The binder covers a mixed surface on an archaeal YgjP-like metallopeptidase domain-containing protein: a helical face with both greasy and charged side chains, a neighbouring histidine-bearing helix, and loops at the rim. The binder is a nanobody, numbered straight along its chain rather than by an antibody scheme. Every structure and binding outcome here is a computed prediction, not a measurement.

Target: MEKLKKLLIELKKEVGVDKDVKLKIVPMKEKIASLSIDTGILRLNRNVIEKLGEEELKYILLHELIHLKVNDVNHGSLFMEELEKYLEFEKTREIEIEMIKKLILEKRVR

Starting binder: DVQLVESGGGLVQPGGSLRLSCAASESIFNSLFLAWYRQGPGEQRELVAVISAGGFTVYADSVKGRFTISRDNAKNMVYLLMSNLRPEDTAVYYCNRGNLGPWGQGTQVTVSS

Modelled complex:
């Protein structure tokens, strides 16, 4: 929790998000994360984020902050253009591949 | 309740094509990953294709070059374009958000001469 809150503060400053963001780690069945643009409440799926390293967690936080910055829940060209300012395409690809391995391909129980 | 509805399956001859569709609720509208899985007779469910929020795609080796996953964010739809179909592609096909949440009933694809 404290590491995630610190990372969120750093990313908000870097991305330029002035709106308050309230981070909550909760059990979720159907989502990796959810953001309410109106209230700034960002929920992270406890069971999913326990499997992830800092690079993947940074990507999730960055992803949600960009939705808030562009005020758009879609993953259109504006979202992608903004994301590339903070993560190179090759780095983003590497992170997404690793998340696919950990969350989608792997069946391991810890 | 169920918020993923697969459609577009059917009976097709080898070498044929089908396009599967998945209508998704707005709750998966901003999902980081959307995927197609399939389950053949007597087999375990296996990943076919995945598409990320950024449009990056990954395919199972068995379908590379023949299948294309895509998403239409405006319509909240996910598609699987299946070309050059083979009998071994026969399965029930499911869409899902990276192996999370409930599974739908799927759509049957049968490839038979």
């Amino acid at each position: 929790m404290e590491k995630l809150k610190k990372l969120l503060i750093e990313l908000k400053k870097e991305v330029g998000v002035d709106k308050d963001v309230k981070l909550k780690i909760v059990p979720m069945k159907e989502k990796i994360a959810s953001l309410s643009i109106d209230t700034g409440i960002l929920r992270l799926n406890r069971n999913v984020i326990e499997k992830l390293g800092e690079e993947e967690l940074k990507y999730i936080l960055l992803h949600e902050l960009i939705h808030l910055k562009v005020n758009d829940v879609n993953h259109g060209s504006l979202f992608m253009e903004e994301l590339e300012k903070y993560l190179e395409f090759e780095k983003t690809r590497e992170i997404e591949i690793e998340m696919i391995k950990k969350l989608i391909l792997e069946k391991r129980v810890r | 309740d169920v918020q993923l509805v697969e459609s577009g399956g059917g009976l097709v001859q080898p070498g044929g094509s089908l396009r599967l569709s998945c209508a998704a609720s707005e709750s998966i509208f901003n999902s980081l990953f959307l995927a197609w899985y399939r389950q053949g007779p007597g087999e375990q469910r296996e990943l076919v294709a995945v598409i990320s929020a950024g449009g990056f795609t990954v395919y199972a080796d068995s379908v590379k070059g023949r299948f294309t996953i895509s998403r239409d964010n405006a319509k909240n739809m996910v598609y699987l374009l299946m070309s050059n179909l083979r009998p071994e592609d026969t399965a029930v096909y499911y869409c899902n958000r990276g192996n999370l949440g409930p599974w739908g009933q799927g759509t049957q694809v049968t490839v038979s001469s």

Each mutant is compared with the baseline, the best design up to that point.

## Positions 50 and 52

Does V50I+S52E reduce predicted binding to the target? Yes, sharply. In the baseline's CDR2, V50 rests against target I100 and I104, while S52 hydrogen-bonds to target E96. The mutant cannot be placed reliably. Glutamate at 52 would face another negative charge, a plausible cause, though the extra bulk of isoleucine may also matter.

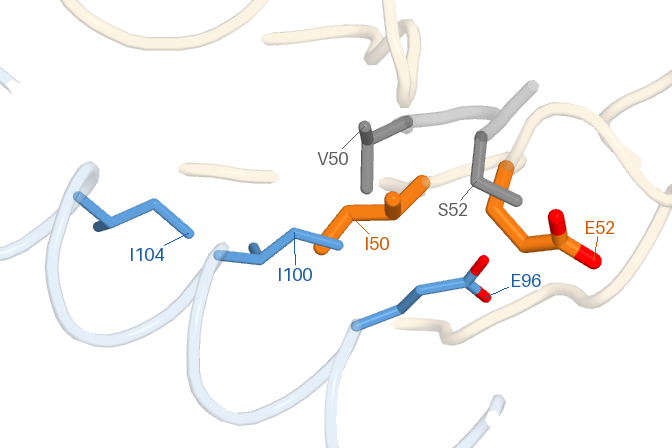
V50I+S52E beside target E96, I100 and I104, with old side chains gray, new ones orange and target residues blue. Dashes in these pictures mark polar contacts in a single prediction; the text goes by what most predictions agree on, which may be fewer bonds.

## Positions 56 and 101

How does predicted affinity change with F56E+G101Q? It falls. Binder F56 in CDR2 lies against target R93 and I97, and G101 in CDR3 only grazes target K29 and E30. The mutant's pose is uncertain. Glutamate gives up an aromatic surface and glutamine restricts a flexible backbone, so either could be responsible.

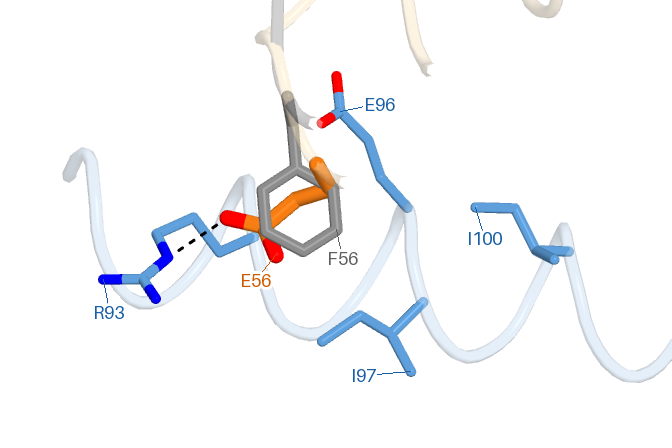
F56E with target R93, E96, I97 and I100.

## Positions 32 and 33

What would you expect from L32I+F33G? Weaker binding, probably. In CDR1, binder L32 touches target I32, Y59 and H63, while F33 sits against target E96, M99, I100 and I104. No dependable pose emerges for the mutant. Deleting the ring likely leaves a hydrophobic gap, although the changed branching at 32 is not tested separately.

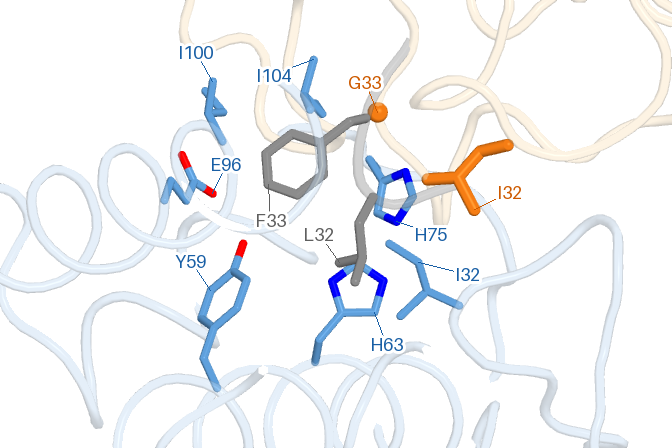
L32I+F33G laid onto the earlier design's pose, with target I32, Y59, H63, H75, E96, I100 and I104.

## Position 97

Which is predicted to bind more strongly, R97H or the baseline? Neither; they look equivalent. Binder R97 in CDR3 hydrogen-bonds to the backbone of target E30. Histidine keeps that bond and leans on E30, which binder V2 now touches too. Arginine's length and charge therefore seem dispensable here. The baseline keeps R97.

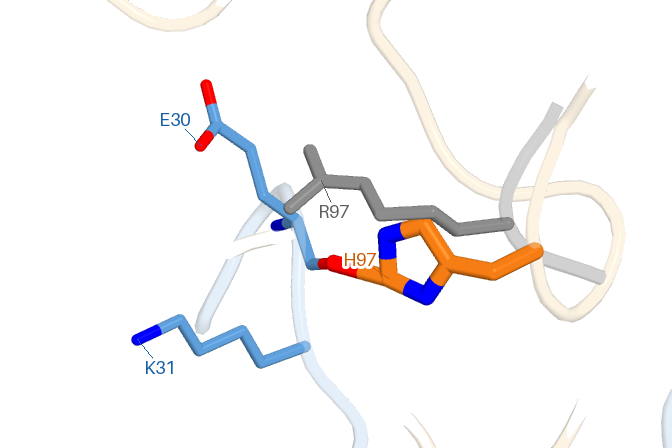
R97H with target E30 and K31.

## Positions 29 and 33

What does F29R+F33V do to the modelled bound state? It destabilises it. Binder F29 in CDR1 only brushes target V73, N74 and H75, whereas F33 is well engaged with the helical face. The mutant has no clear placement. Valine may be too short to replace that ring, but the new charge at 29 could contribute.

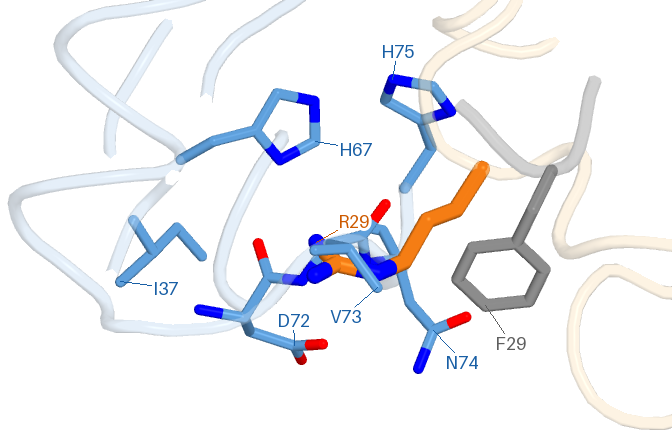
F29R laid onto the earlier design's pose, with target I37, H67, D72, V73, N74 and H75.

## Positions 33 and 100

Does F33Y+L100F reduce predicted binding? Yes, it does. Binder F33 meets a largely nonpolar patch around target M99, I100 and I104, and binder L100 in CDR3 lies along target E30 and K31. The mutant's pose is unresolved. Both edits enlarge side chains already in contact, so crowding at either site is possible.

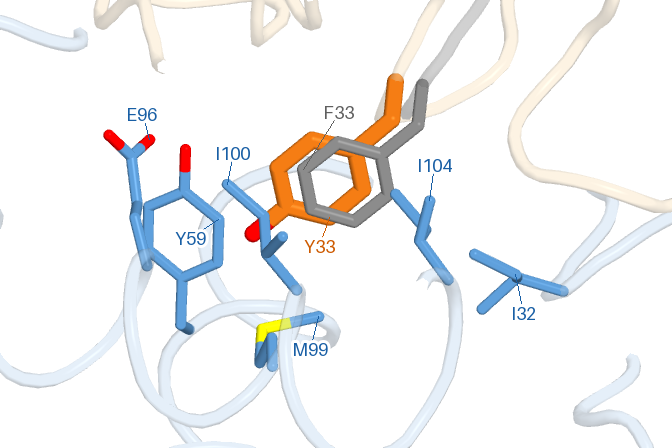
F33Y with target I32, Y59, E96, M99, I100 and I104.

## Position 29

How does predicted affinity respond to F29Y? It holds steady. Where phenylalanine skims the loop around target N74, tyrosine settles against target G76 and F79. Binder N30 gains a hydrogen bond to target H67, and the backbone of binder G54 gains one to target E96. However, binder A53 leaves target H75, and binder D1 approaches the like-charged target E30. Gains and losses may cancel, and F29 stays.

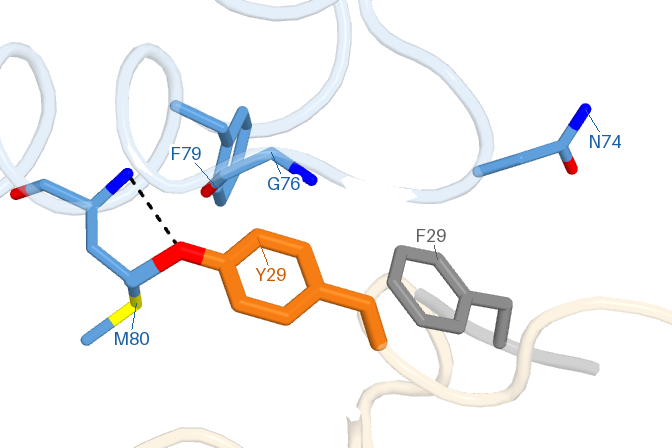
F29Y, with the old binder laid onto the new pose, near target N74, G76, F79 and M80.

## Position 53

What would you expect from A53P? Roughly unchanged binding, according to the prediction. Binder A53 in CDR2 touches target H75, and proline touches target H63 instead. Trading one small contact for another apparently brings no advantage, so the baseline keeps alanine.

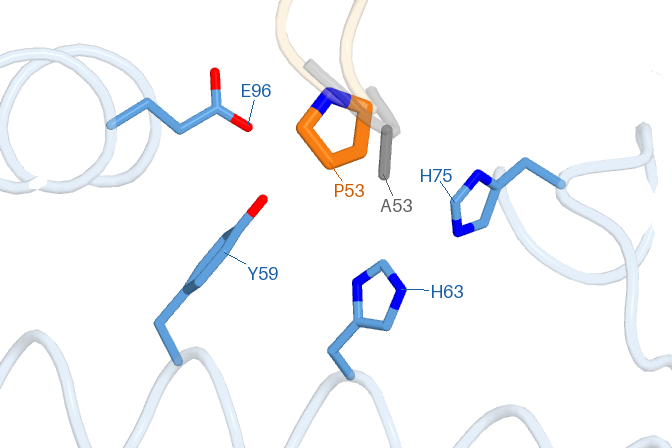
A53P with target Y59, H63, H75 and E96.

## Position 32

Which is predicted to bind more strongly, L32Y or the baseline? The mutant appears stronger. Tyrosine retains leucine's contacts with target I32, Y59 and H63, reaches target I60, and hydrogen-bonds to the I60 backbone and to target E64. This site seems to suit a ring that offers nonpolar surface and ends in a polar group. L32Y joins the baseline.

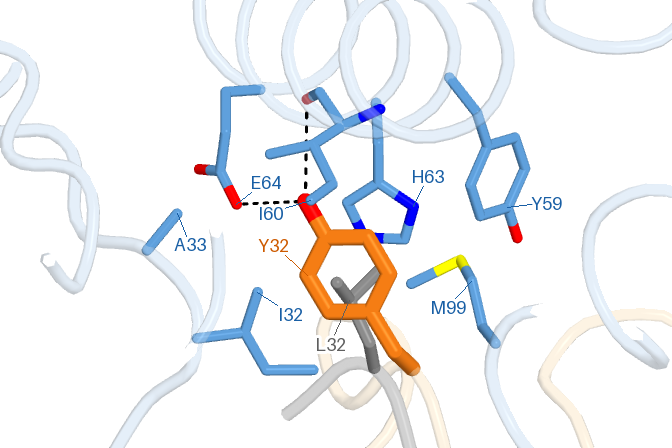
L32Y with target I32, A33, Y59, I60, H63, E64 and M99.

## Position 52

How does S52K affect the modelled bound state? It is greatly destabilised. Binder S52 nestles against target E96 and hydrogen-bonds to it, while the lysine mutant finds no trustworthy pose. Opposite charges might seem a good match, but the earlier mutant carrying glutamate here also fares badly. The likelier reading is that a long side chain does not fit, whatever its charge.

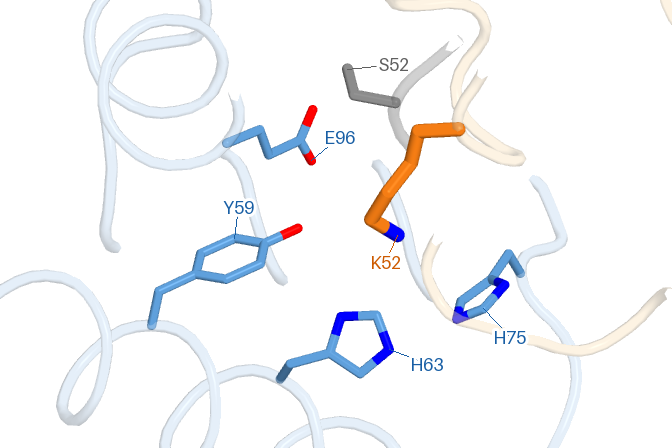
S52K with target Y59, H63, H75 and E96.

## Position 33

Does F33Y on its own reduce predicted binding? Yes, it reduces it. Tyrosine keeps phenylalanine's contacts with target I32, M99, I100 and I104 but loses the one with target E96. That small difference is not a full explanation. The hydroxyl gains no hydrogen bond, so burying it among greasy side chains may be the real cost.

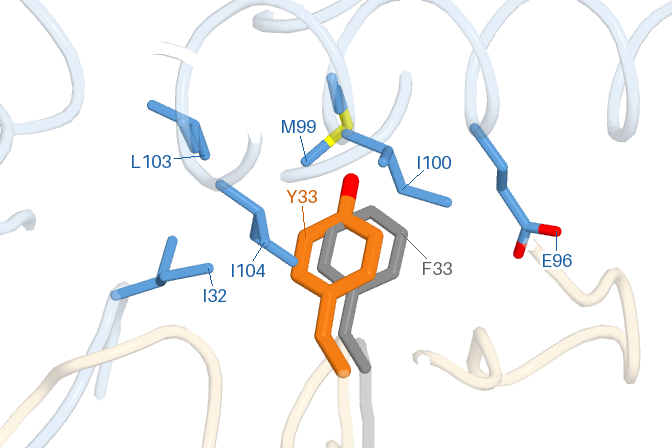
F33Y with target I32, E96, M99, I100, L103 and I104.

## Positions 56 and 99

What happens to predicted affinity with F56W+N99R? It falls. Binder F56 now spans target R93, I97 and I100, and binder N99 in CDR3 lies just within reach of target K107. The mutant's position is uncertain. Tryptophan may be too bulky, or arginine may be repelled by the lysine; the pair cannot distinguish these.

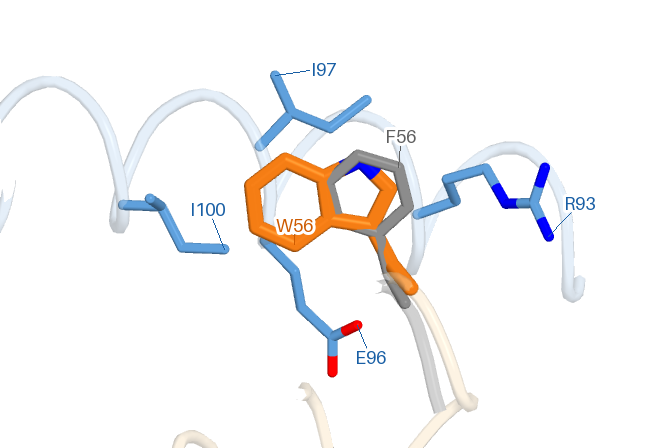
F56W laid onto the earlier design's pose, with target R93, E96, I97 and I100.

## Positions 53 and 98

What would you expect from A53F+G98D? Stronger binding, probably. In this baseline, binder A53 hardly reaches target Y59, M80 and E96, whereas phenylalanine fits against target H63, F79 and M80. In CDR3, G98 only skirts target I104, while aspartate contacts target I32. Binder F29 also gains target H75, and N99 bonds to the backbone of target L103, although binder Y32 loses its bond to the I60 backbone.

Filling a hydrophobic space with a ring is an attractive explanation, but neither edit is tested alone. Both enter the baseline.

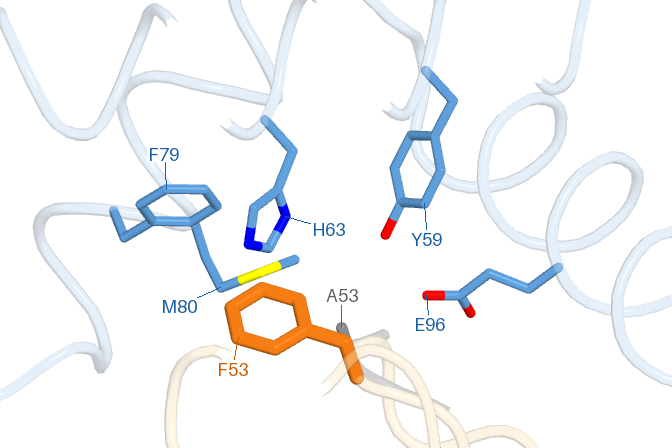
A53F with target Y59, H63, F79, M80 and E96.

## Position 100

Which is predicted to bind more strongly, L100W or the baseline? The baseline is. Binder L100 lies along target E30, K31 and I32, whereas tryptophan leaves that loop and makes only glancing contact with target K107. Together with the earlier mutant containing L100F, this suggests that an aromatic ring fits the loop less well than leucine.

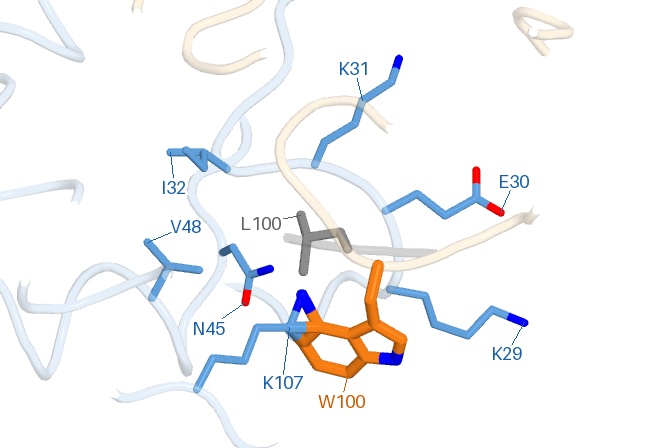
L100W with target K29, E30, K31, I32, N45, V48 and K107.

## Positions 54 and 56

What does G54S+F56Y do to the modelled bound state? It stabilises it. Binder G54 in CDR2 has a backbone hydrogen bond to target E96. Serine keeps it, adds a backbone bond to target R93 and bonds to E96 through its side chain. Y56 preserves phenylalanine's contacts with target R93, I97 and I100. Meanwhile binder F29 shifts from target H75 to V73, and binder F33 trades target I32 for E96.

The added hydrogen bonds may explain the gain, but credit cannot be divided. Both edits are carried forward.

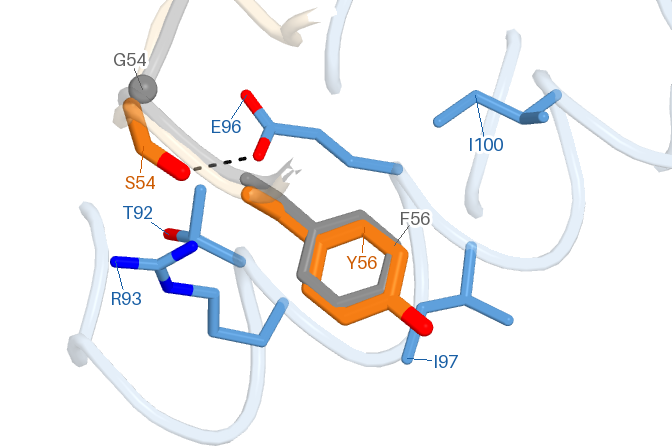
G54S+F56Y with target T92, R93, E96, I97 and I100.

## Position 30

Does N30D reduce predicted binding? No, it increases it. Binder N30 in CDR1 hydrogen-bonds to target E64 and H67. Aspartate gives up E64, keeps the H67 bond, rests against that histidine and forms a backbone bond to target H63. Binder F29 moves from target V73 onto H75, G76 and F79, while binder F33 loses target E96 and F53 loses target H75. A carboxylate may suit the histidine better, and the reseating of CDR1 may help too. N30D is kept.

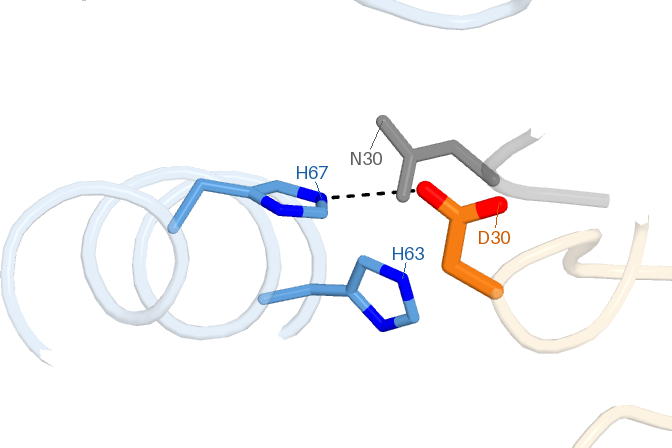
N30D, with the old binder laid onto the new pose, beside target H63 and H67.

## What does this target want from a binder?

The best design carries N30D+L32Y+A53F+G54S+F56Y+G98D. It is predicted to bind far better than the starting nanobody, with a confidently modelled interface.

Final binder: DVQLVESGGGLVQPGGSLRLSCAASESIFDSYFLAWYRQGPGEQRELVAVISFSGYTVYADSVKGRFTISRDNAKNMVYLLMSNLRPEDTAVYYCNRDNLGPWGQGTQVTVSS

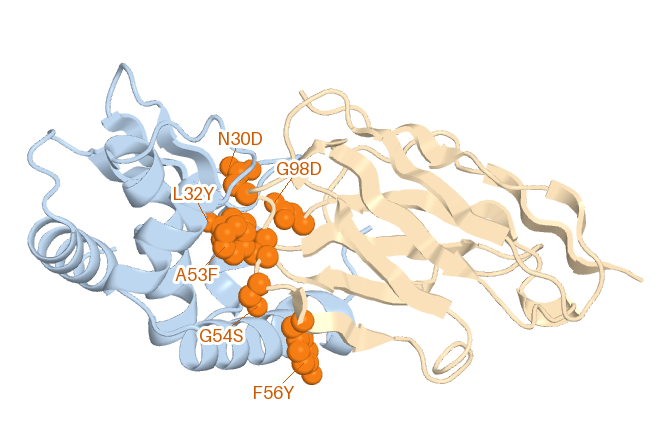
The whole final complex, with the target pale blue, the binder pale orange and side chains that differ from the start as orange spheres.

The predictions favor aromatic side chains matched to their surroundings. Binder position 32 prefers tyrosine, which lies against target Y59 and H63 and bonds to E64. Position 33 prefers phenylalanine against target M99, I100 and I104. Phenylalanine at 53, near target F79 and M80, and tyrosine at 56, over target R93 and I97, also suit the best design, though each arrives with a partner edit.

Short polar residues supply much of the hydrogen bonding: binder S52 and S54 engage target E96, and binder D30 engages target H67. In CDR3, the predictions favor leucine at 100 along the target's E30 to I32 loop, with D98 alongside it.

They disfavor long charged residues at binder 52, a hydroxyl on the ring at 33 and tryptophan at 100. Shrinking 33, or placing glutamate or tryptophan at 56, also looks unwise, although that evidence comes only from paired edits.